# Substitutions in a nanobody against DNA primase

Target, DNA primase from Gammaproteobacteria: MAGRIPRTFIDDLITRVDIVDLIDNYVSLRKSGRNYTALCPFHNEKTPSFTVSSDKQFYYCFGCGAHGTAITFLMNYAHLNFPSHQNPHIRCQRQT

Starting nanobody: EVQLVESGGGLVQAGGSLRLSCVASGITIEDYLMAWYRQPPGNERDWVATIFEDRIGYADSVKGRFTVSRDNAKNTLYLQMNSLEPEDTATYYCWDHPNEIWGQGTLVTVSS

Here is the predicted structure of the unmutated complex.
């Protein structure tokens, strides 16, 4: 119980962090119309399909289905960079 | 209250076609990221397709065979499935961000 982070705290944190600014620290975002795009960090591709919506404050990949909020991005990206858990890959699928 | 209700599943022979529907209430689907997922028996849910604004993306396994569309007047998302294969057998779900609510799904069974 003591280690569980309440959903309401996570929701509040998300409203304080701009997802475009956060993700731009890790992937090279390029403005594309109302959104930002990049090569997806969660699957291999040569054509940018990773999309970040500033208006809606979420990301989505049209090539693999990865999606989430700023916090979700950090959690999933951390799994890519911390292999000590013997988790070789993060799935490009919705987590519920 | 947001609800997504899938329908249109059934038993079909390989090579056949089905059209699934997802009727939404409590949201306007044209303003939301909408997706189709499927869960084969005994397996995890797999992403199938996504539509947001004017873009649509498909999983490689369904490209060229499945088509997503919307009818905004009916607030309904569709999945047209053509050239069905036994590997397409699954319960199909529609989904939206940010509500992340799943319905009971609609079962598609493709016989060889």
């Amino acid at each position: 119980m003591a280690g569980r982070i309440p959903r309401t705290f996570i929701d509040d944190l998300i409203t304080r962090v701009d997802i475009v600014d956060l993700i731009d620290n890790y992937v090279s975002l390029r403005k594309s119309g109302r959104n930002y795009t990049a090569l997806c960090p969660f699957h291999n591709e040569k054509t940018p399909s990773f999309t970040v919506s500033s208006d809606k404050q979420f990301y989505y990949c049209f090539g693999c289905g990865a999606h989430g909020t700023a916090i979700t991005f950090l959690m999933n990206y951390a799994h890519l960079n911390f292999p000590s858990h013997q988790n070789p890959h993060i799935r490009c699928q919705r987590q519920t | 209250e947001v609800q997504l209700v899938e329908s249109g599943g059934g038993l079909v022979q390989a090579g056949g076609s089905l059209r699934l529907s997802c009727v939404a209430s409590g949201i306007t689907i044209e303003d939301y990221l909408m997706a189709w997922y499927r869960q084969p028996p005994g397996n995890e849910r797999d992403w199938v397709a996504t539509i947001f604004e004017d873009r649509i993306g498909y999983a490689d396994s369904v490209k060229g065979r499945f088509t997503v569309s919307r009818d905004n007047a009916k607030n309904t998302l569709y999945l047209q499935m053509n050239s069905l294969e036994p590997e397409d057998t699954a319960t199909y779900y529609c989904w939206d961000h940010p509500n992340e609510i799943w319905g009971q799904g609609t079962l598609v069974t493709v016989s060889s």

The site centred on the target's Phe58 and Tyr60, in a strand, and Phe62, in the adjoining loop, with Lys56 and His67 nearby. The binder's Leu33, Trp47, Thr50, Phe52 and His97 covered this aromatic patch. Numbering is sequential along each chain and follows no antibody scheme.

All structures and binding outcomes here were predicted by a model, and none was measured. Each mutant was compared with the parent, the best design up to that point.

## Glu52, Gly97 and Phe98

Placing glutamate at the binder's Phe52, glycine at His97 and phenylalanine at Pro98 increased its predicted affinity. In CDR2, Glu52 gave up packing on the target's Phe58 but hydrogen-bonded to Tyr60 and lay against Tyr60 and Phe62. In CDR3, Gly97 only grazed Phe58, while Phe98 packed on the target's Lys56, Phe58 and Tyr60, where proline had made no steady contact.

The pose shifted, costing hydrogen bonds to the target's Lys56 and Asn35. The new aromatic packing plausibly outweighed that, although no substitution was isolated. This mutant became the parent.

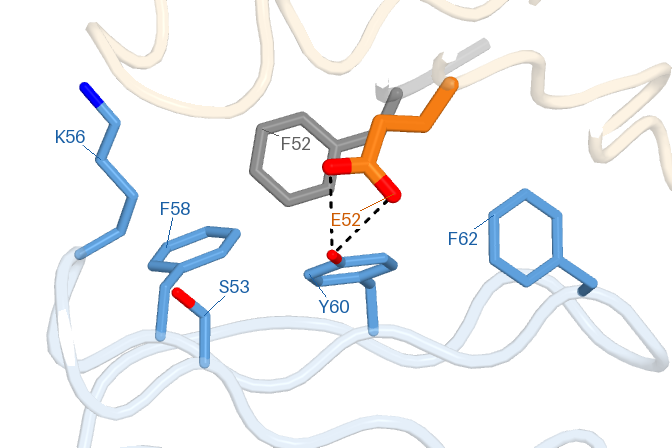
Glutamate in place of Phe52 near the target's Tyr60 and Phe62, with the old side chain gray, the new one orange and target residues blue. Throughout, dashed lines are the polar contacts of just the one model drawn; the description keeps to bonds found in a majority of the models.

## Ile33, Gln55 and Tyr98

With isoleucine in place of Leu33, glutamine in place of Arg55 and tyrosine in place of Phe98, the binder was predicted to bind far more loosely. No reliable pose emerged. All the replaced residues had touched the target's aromatic patch, so the cause could not be assigned.

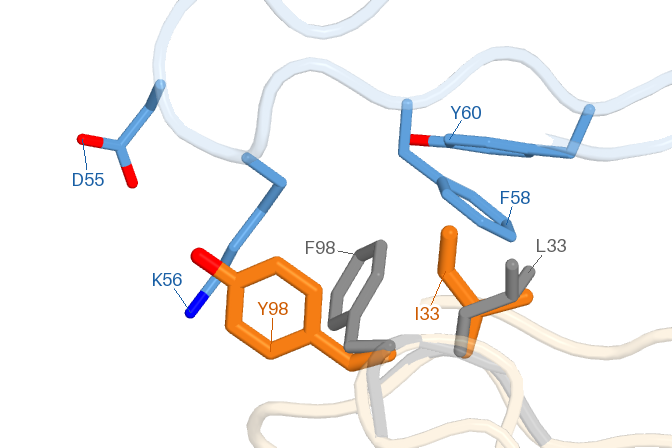
Tyr98 and Ile33 laid onto the parent's pose, near the target's Lys56, Phe58 and Tyr60.

## Leu34, Lys55 and Asn100

Calculations indicated that leucine in place of Met34, lysine in place of Arg55 and asparagine in place of Glu100 favored complex formation. Lys55 kept arginine's packing on the target's Phe62 but lost its hydrogen bond to Thr51. Asn100 lost glutamate's contact with Phe58, and position 34 had no steady contact either way. The contacts did not explain the gain. This mutant became the parent.

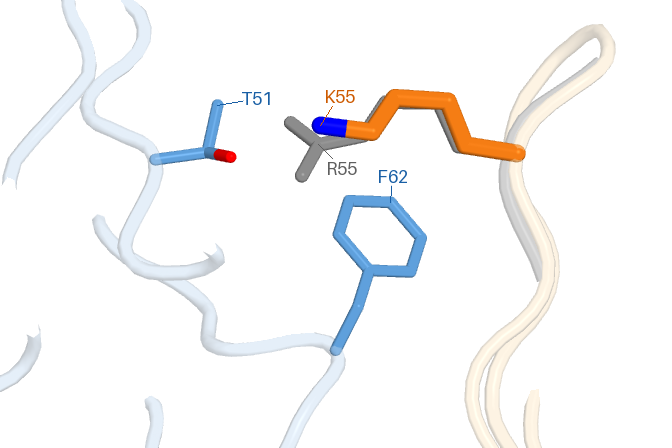
Lysine in place of Arg55 near the target's Thr51 and Phe62, with the old binder laid onto the new pose.

## Tyr52, Ser55 and Asp98

Tyrosine in place of Glu52, serine in place of Lys55 and aspartate in place of Phe98 decreased predicted affinity. Ser55 still touched the target's Phe62, but Tyr52 lacked the hydrogen bond to Tyr60, and Asp98 traded packing on Phe58 and Tyr60 for a salt bridge with Lys56. An exposed charge pair probably compensated poorly for these losses.

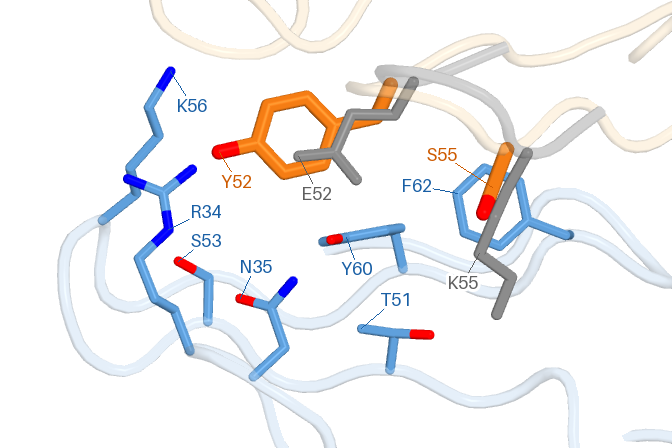
Tyr52 and Ser55 near the target's Lys56, Tyr60 and Phe62.

## Ile57

Once isoleucine stood in place of Gly57, modelled binding was far looser, with no dependable pose. This CDR2 glycine had only brushed the target's Phe62. A branched side chain may have crowded that loop or strained the binder's backbone.

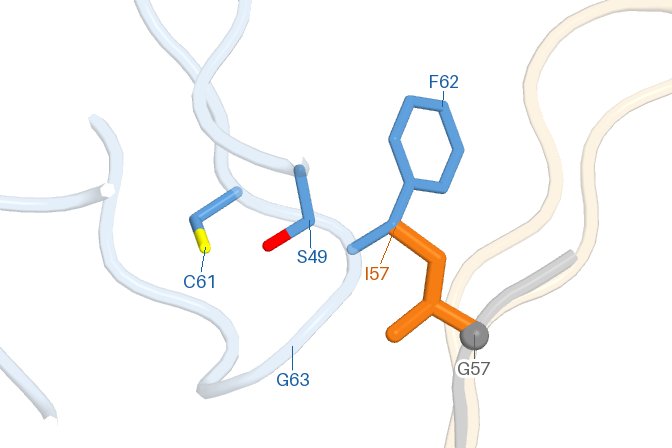
Ile57 laid onto the parent's pose, near the target's Phe62 and Gly63.

## Val33

Valine in place of Leu33 strongly disfavored the computed complex and left its pose uncertain. The CDR1 leucine had packed on the target's Phe58 and Tyr60, and shorter valine may have filled that space less well in this parent.

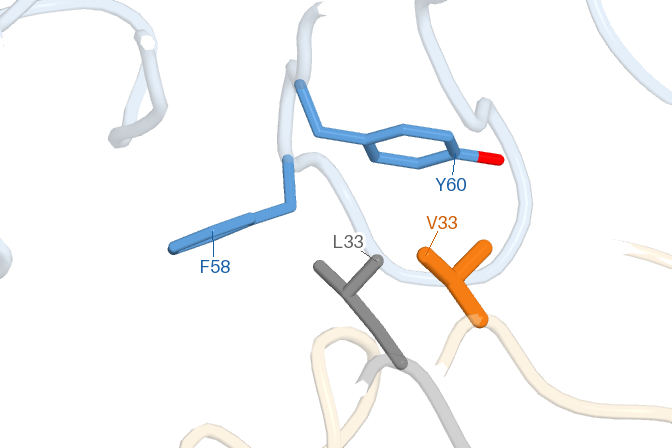
Valine in place of Leu33, with the target's Phe58 and Tyr60.

## Ala58, Thr95 and Glu98

Alanine in place of the binder's Tyr58, threonine in place of Trp95 and glutamate in place of Phe98 lowered predicted affinity. Position 58 stayed peripheral, but Thr95 lost tryptophan's packing on the target's Phe58 and His67. Glu98 left Tyr60 and, along with Glu52, formed a salt bridge with the target's Lys56. The binder's Leu33 also lost Phe58, and its Tyr37 lost a hydrogen bond to His67. Again, charge pairing seemed a poor substitute for packing.

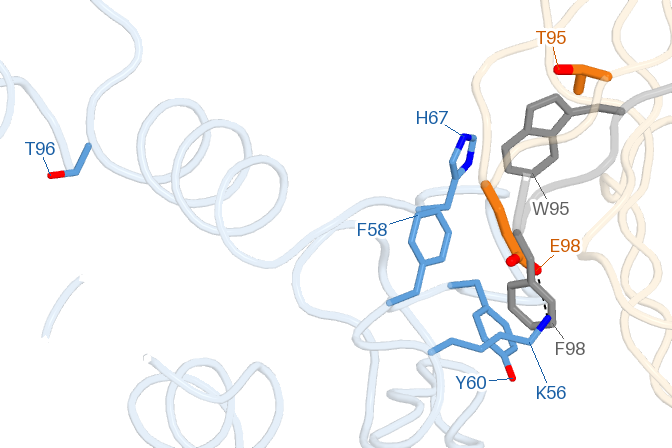
Glu98 and Thr95 near the target's Lys56, Phe58, Tyr60 and His67.

## Glu33, Arg51 and Val100

With glutamate in place of Leu33, arginine in place of Ile51 and valine in place of Asn100, the binder was expected to bind much more loosely. No pose was convincing. Ile51 and Asn100 had made little or no contact, so a charge against the target's Phe58 and Tyr60 was one likely problem, though Arg51 could also have disturbed the fold.

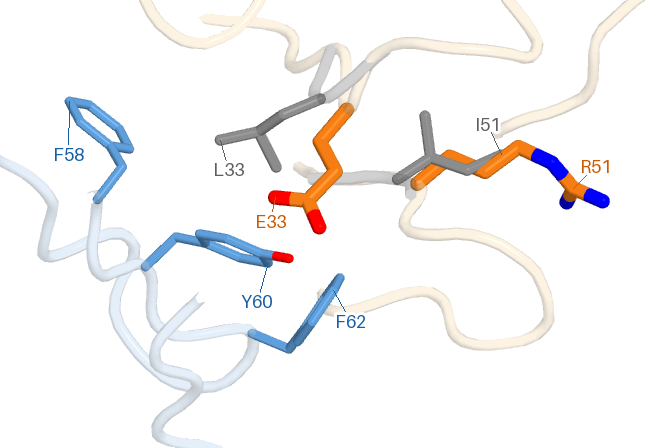
Glu33 and Arg51 laid onto the parent's pose, near the target's Phe58, Tyr60 and Phe62.

## Phe97, Gln98 and Asp100

Calculations indicated that phenylalanine in place of Gly97, glutamine in place of Phe98 and aspartate in place of Asn100 disfavored complex formation. Phe97 reached the target's Phe58 and His67, but the binder's Trp95 lost Phe58, suggesting that the rings competed. Gln98 no longer covered the target's Tyr60, and Asp100 made no steady contact.

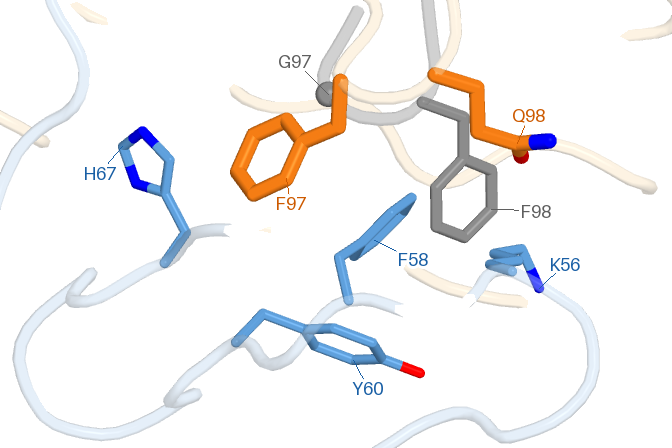
Gln98 and Phe97 near the target's Lys56, Phe58, Tyr60 and His67.

## Asp32

Aspartate in place of Tyr32 increased the binder's predicted affinity. Neither residue steadily touched the target, so the effect was presumably indirect, perhaps through the shape or charge of CDR1. This mutant became the parent.

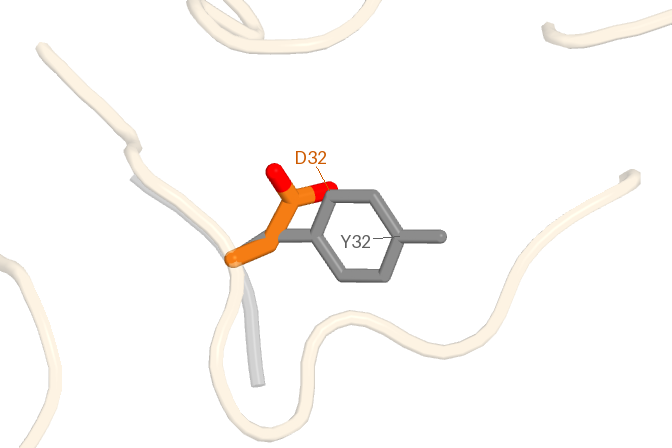
Aspartate in place of Tyr32, with no target residue close enough to draw.

## Met33, Val56 and Pro97

Once the binder carried methionine in place of Leu33, valine in place of Ile56 and proline in place of Gly97, it was predicted to bind far more loosely. The pose was unresolved. Ile56 had been marginal; altered packing at position 33 or a stiffer CDR3 could have been responsible.

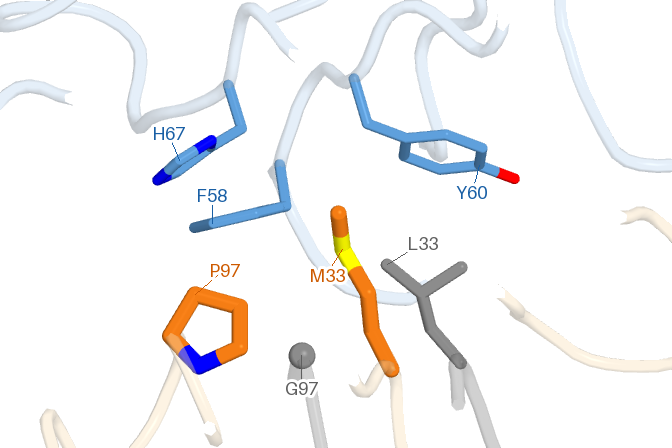
Met33 and Pro97 with the target's Phe58, Tyr60 and His67.

## Val33, Phe58 and Asn98

Valine in place of Leu33, phenylalanine in place of the binder's Tyr58 and asparagine in place of Phe98 were together about neutral toward computed complex formation. Val33 packed on the target's Phe58 and Tyr60, while positions 58 and 98 made only glancing contacts. New packing of framework Tyr37 and Trp102 on the target's His67 may have compensated. Valine's earlier cost thus appeared to depend on the surrounding sequence.

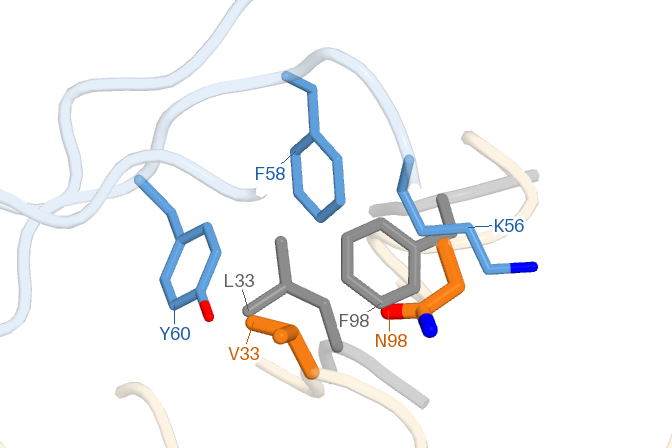
Asn98 and Val33 near the target's Lys56, Phe58 and Tyr60.

## Ile33, Phe55 and Tyr57

Isoleucine in place of Leu33, phenylalanine in place of Lys55 and tyrosine in place of Gly57 sharply decreased predicted affinity. No credible pose remained. Bulk at position 57, beside the target's Phe62, was again suspect, but Ile33 had also appeared in an earlier large loss.

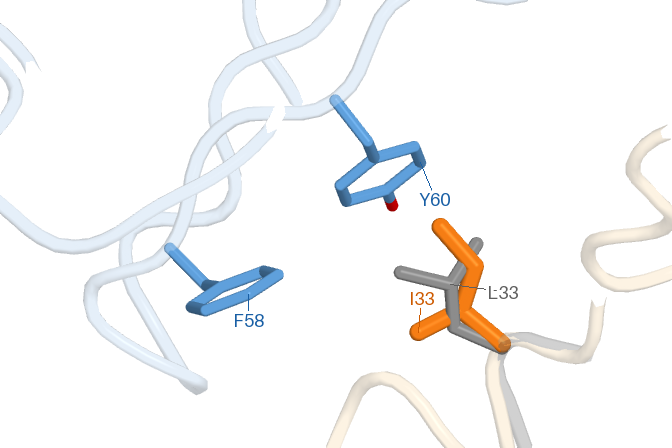
Ile33 laid onto the parent's pose, near the target's Phe58 and Tyr60.

## Ala58

With alanine in place of its Tyr58, the binder was modelled to bind about as before. Both residues merely skimmed the target's Phe62. This suggested that the earlier loss involving Ala58 came from Thr95, Glu98 or both.

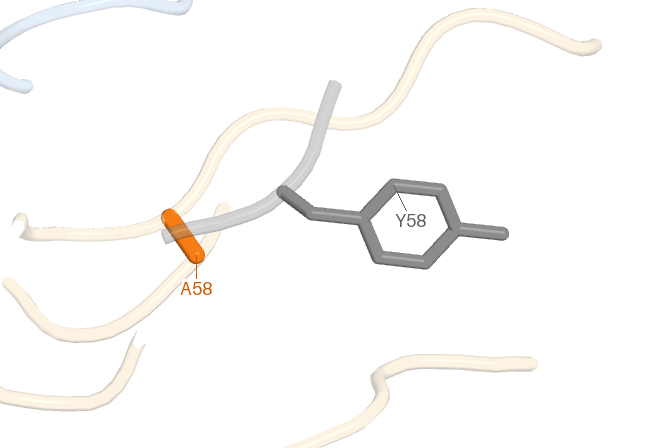
Alanine in place of the binder's Tyr58, with no target residue close enough to draw.

## Phe52, Leu55 and Glu98

Phenylalanine in place of Glu52, leucine in place of Lys55 and glutamate in place of Phe98 strongly disfavored the predicted complex. No pose could be trusted. Removing both the hydrogen-bond partner of the target's Tyr60 and the ring covering it probably mattered, although Leu55 may have contributed.

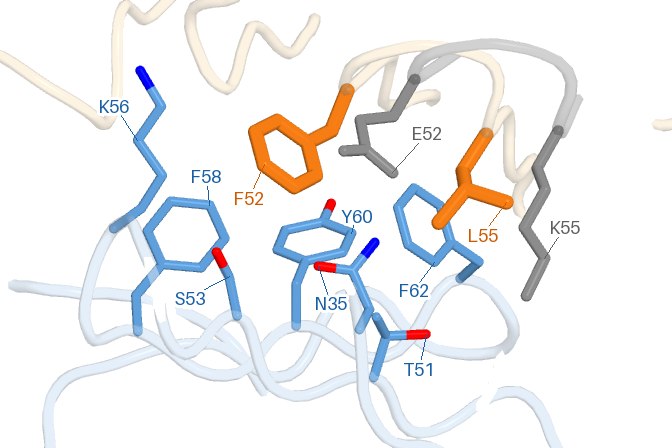
Phe52 and Leu55 with the target's Thr51, Tyr60 and Phe62.

## Phe97

Phenylalanine in place of Gly97 greatly decreased predicted affinity. The model found no reliable pose. Glycine had sat just at the edge of the target's Phe58, where a ring may have crowded the neighbouring binder residues.

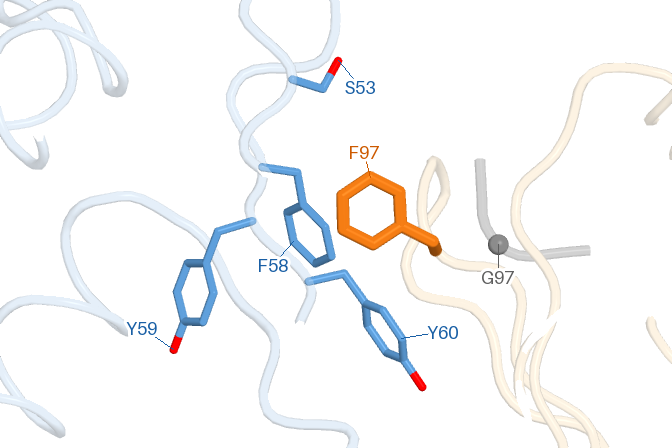
Phenylalanine in place of Gly97, with the target's Phe58 and Tyr60.

## Tyr97

Once tyrosine stood in place of Gly97, predicted binding was looser. Tyr97 packed on the target's Phe58 and His67, but the binder's Leu33 and Trp95 lost Phe58, and its Tyr37 lost the hydrogen bond to His67. The ring apparently displaced more useful contacts than it supplied.

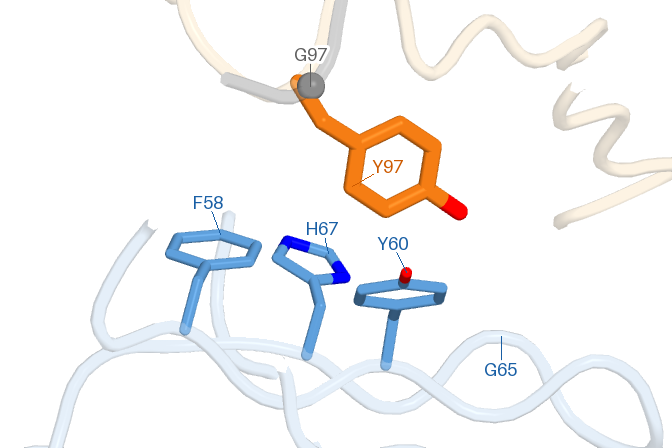
Tyrosine in place of Gly97, near the target's Phe58 and His67.

## The final design and what the target wants

The Asp32 mutant was the best overall, also carrying Leu34, Glu52, Lys55, Gly97, Phe98 and Asn100. It was predicted to bind far better than the start, with moderate confidence in the interface.

Final nanobody: EVQLVESGGGLVQAGGSLRLSCVASGITIEDDLLAWYRQPPGNERDWVATIEEDKIGYADSVKGRFTVSRDNAKNTLYLQMNSLEPEDTATYYCWDGFNNIWGQGTLVTVSS

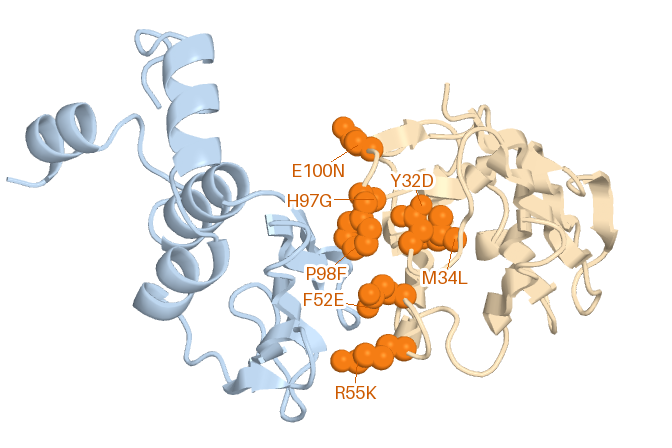
The final complex, with the target pale blue, the binder pale orange and side chains differing from the start as orange spheres.

The predictions favored hydrophobic cover for the target's Phe58 and Tyr60, supplied by leucine at binder position 33, tryptophan at 95 and phenylalanine at 98, with glutamate at 52 hydrogen-bonding to Tyr60. The binder's Trp47, Thr50, Glu52 and Lys55 enclosed the target's Phe62. At the edges, binder Tyr37 hydrogen-bonded to His67 and the Gly65 backbone, and binder Glu53 paired with Arg34, though none of these edge residues was varied. Aspartate was preferred to tyrosine at binder position 32, and position 58 tolerated alanine.

The predictions argued against bulk at the binder's Gly57 and Gly97, and against trading aromatic packing for salt bridges to the target's Lys56. They also favored keeping the binder's Leu33, since every replacement accompanied a large predicted loss except valine in one combination.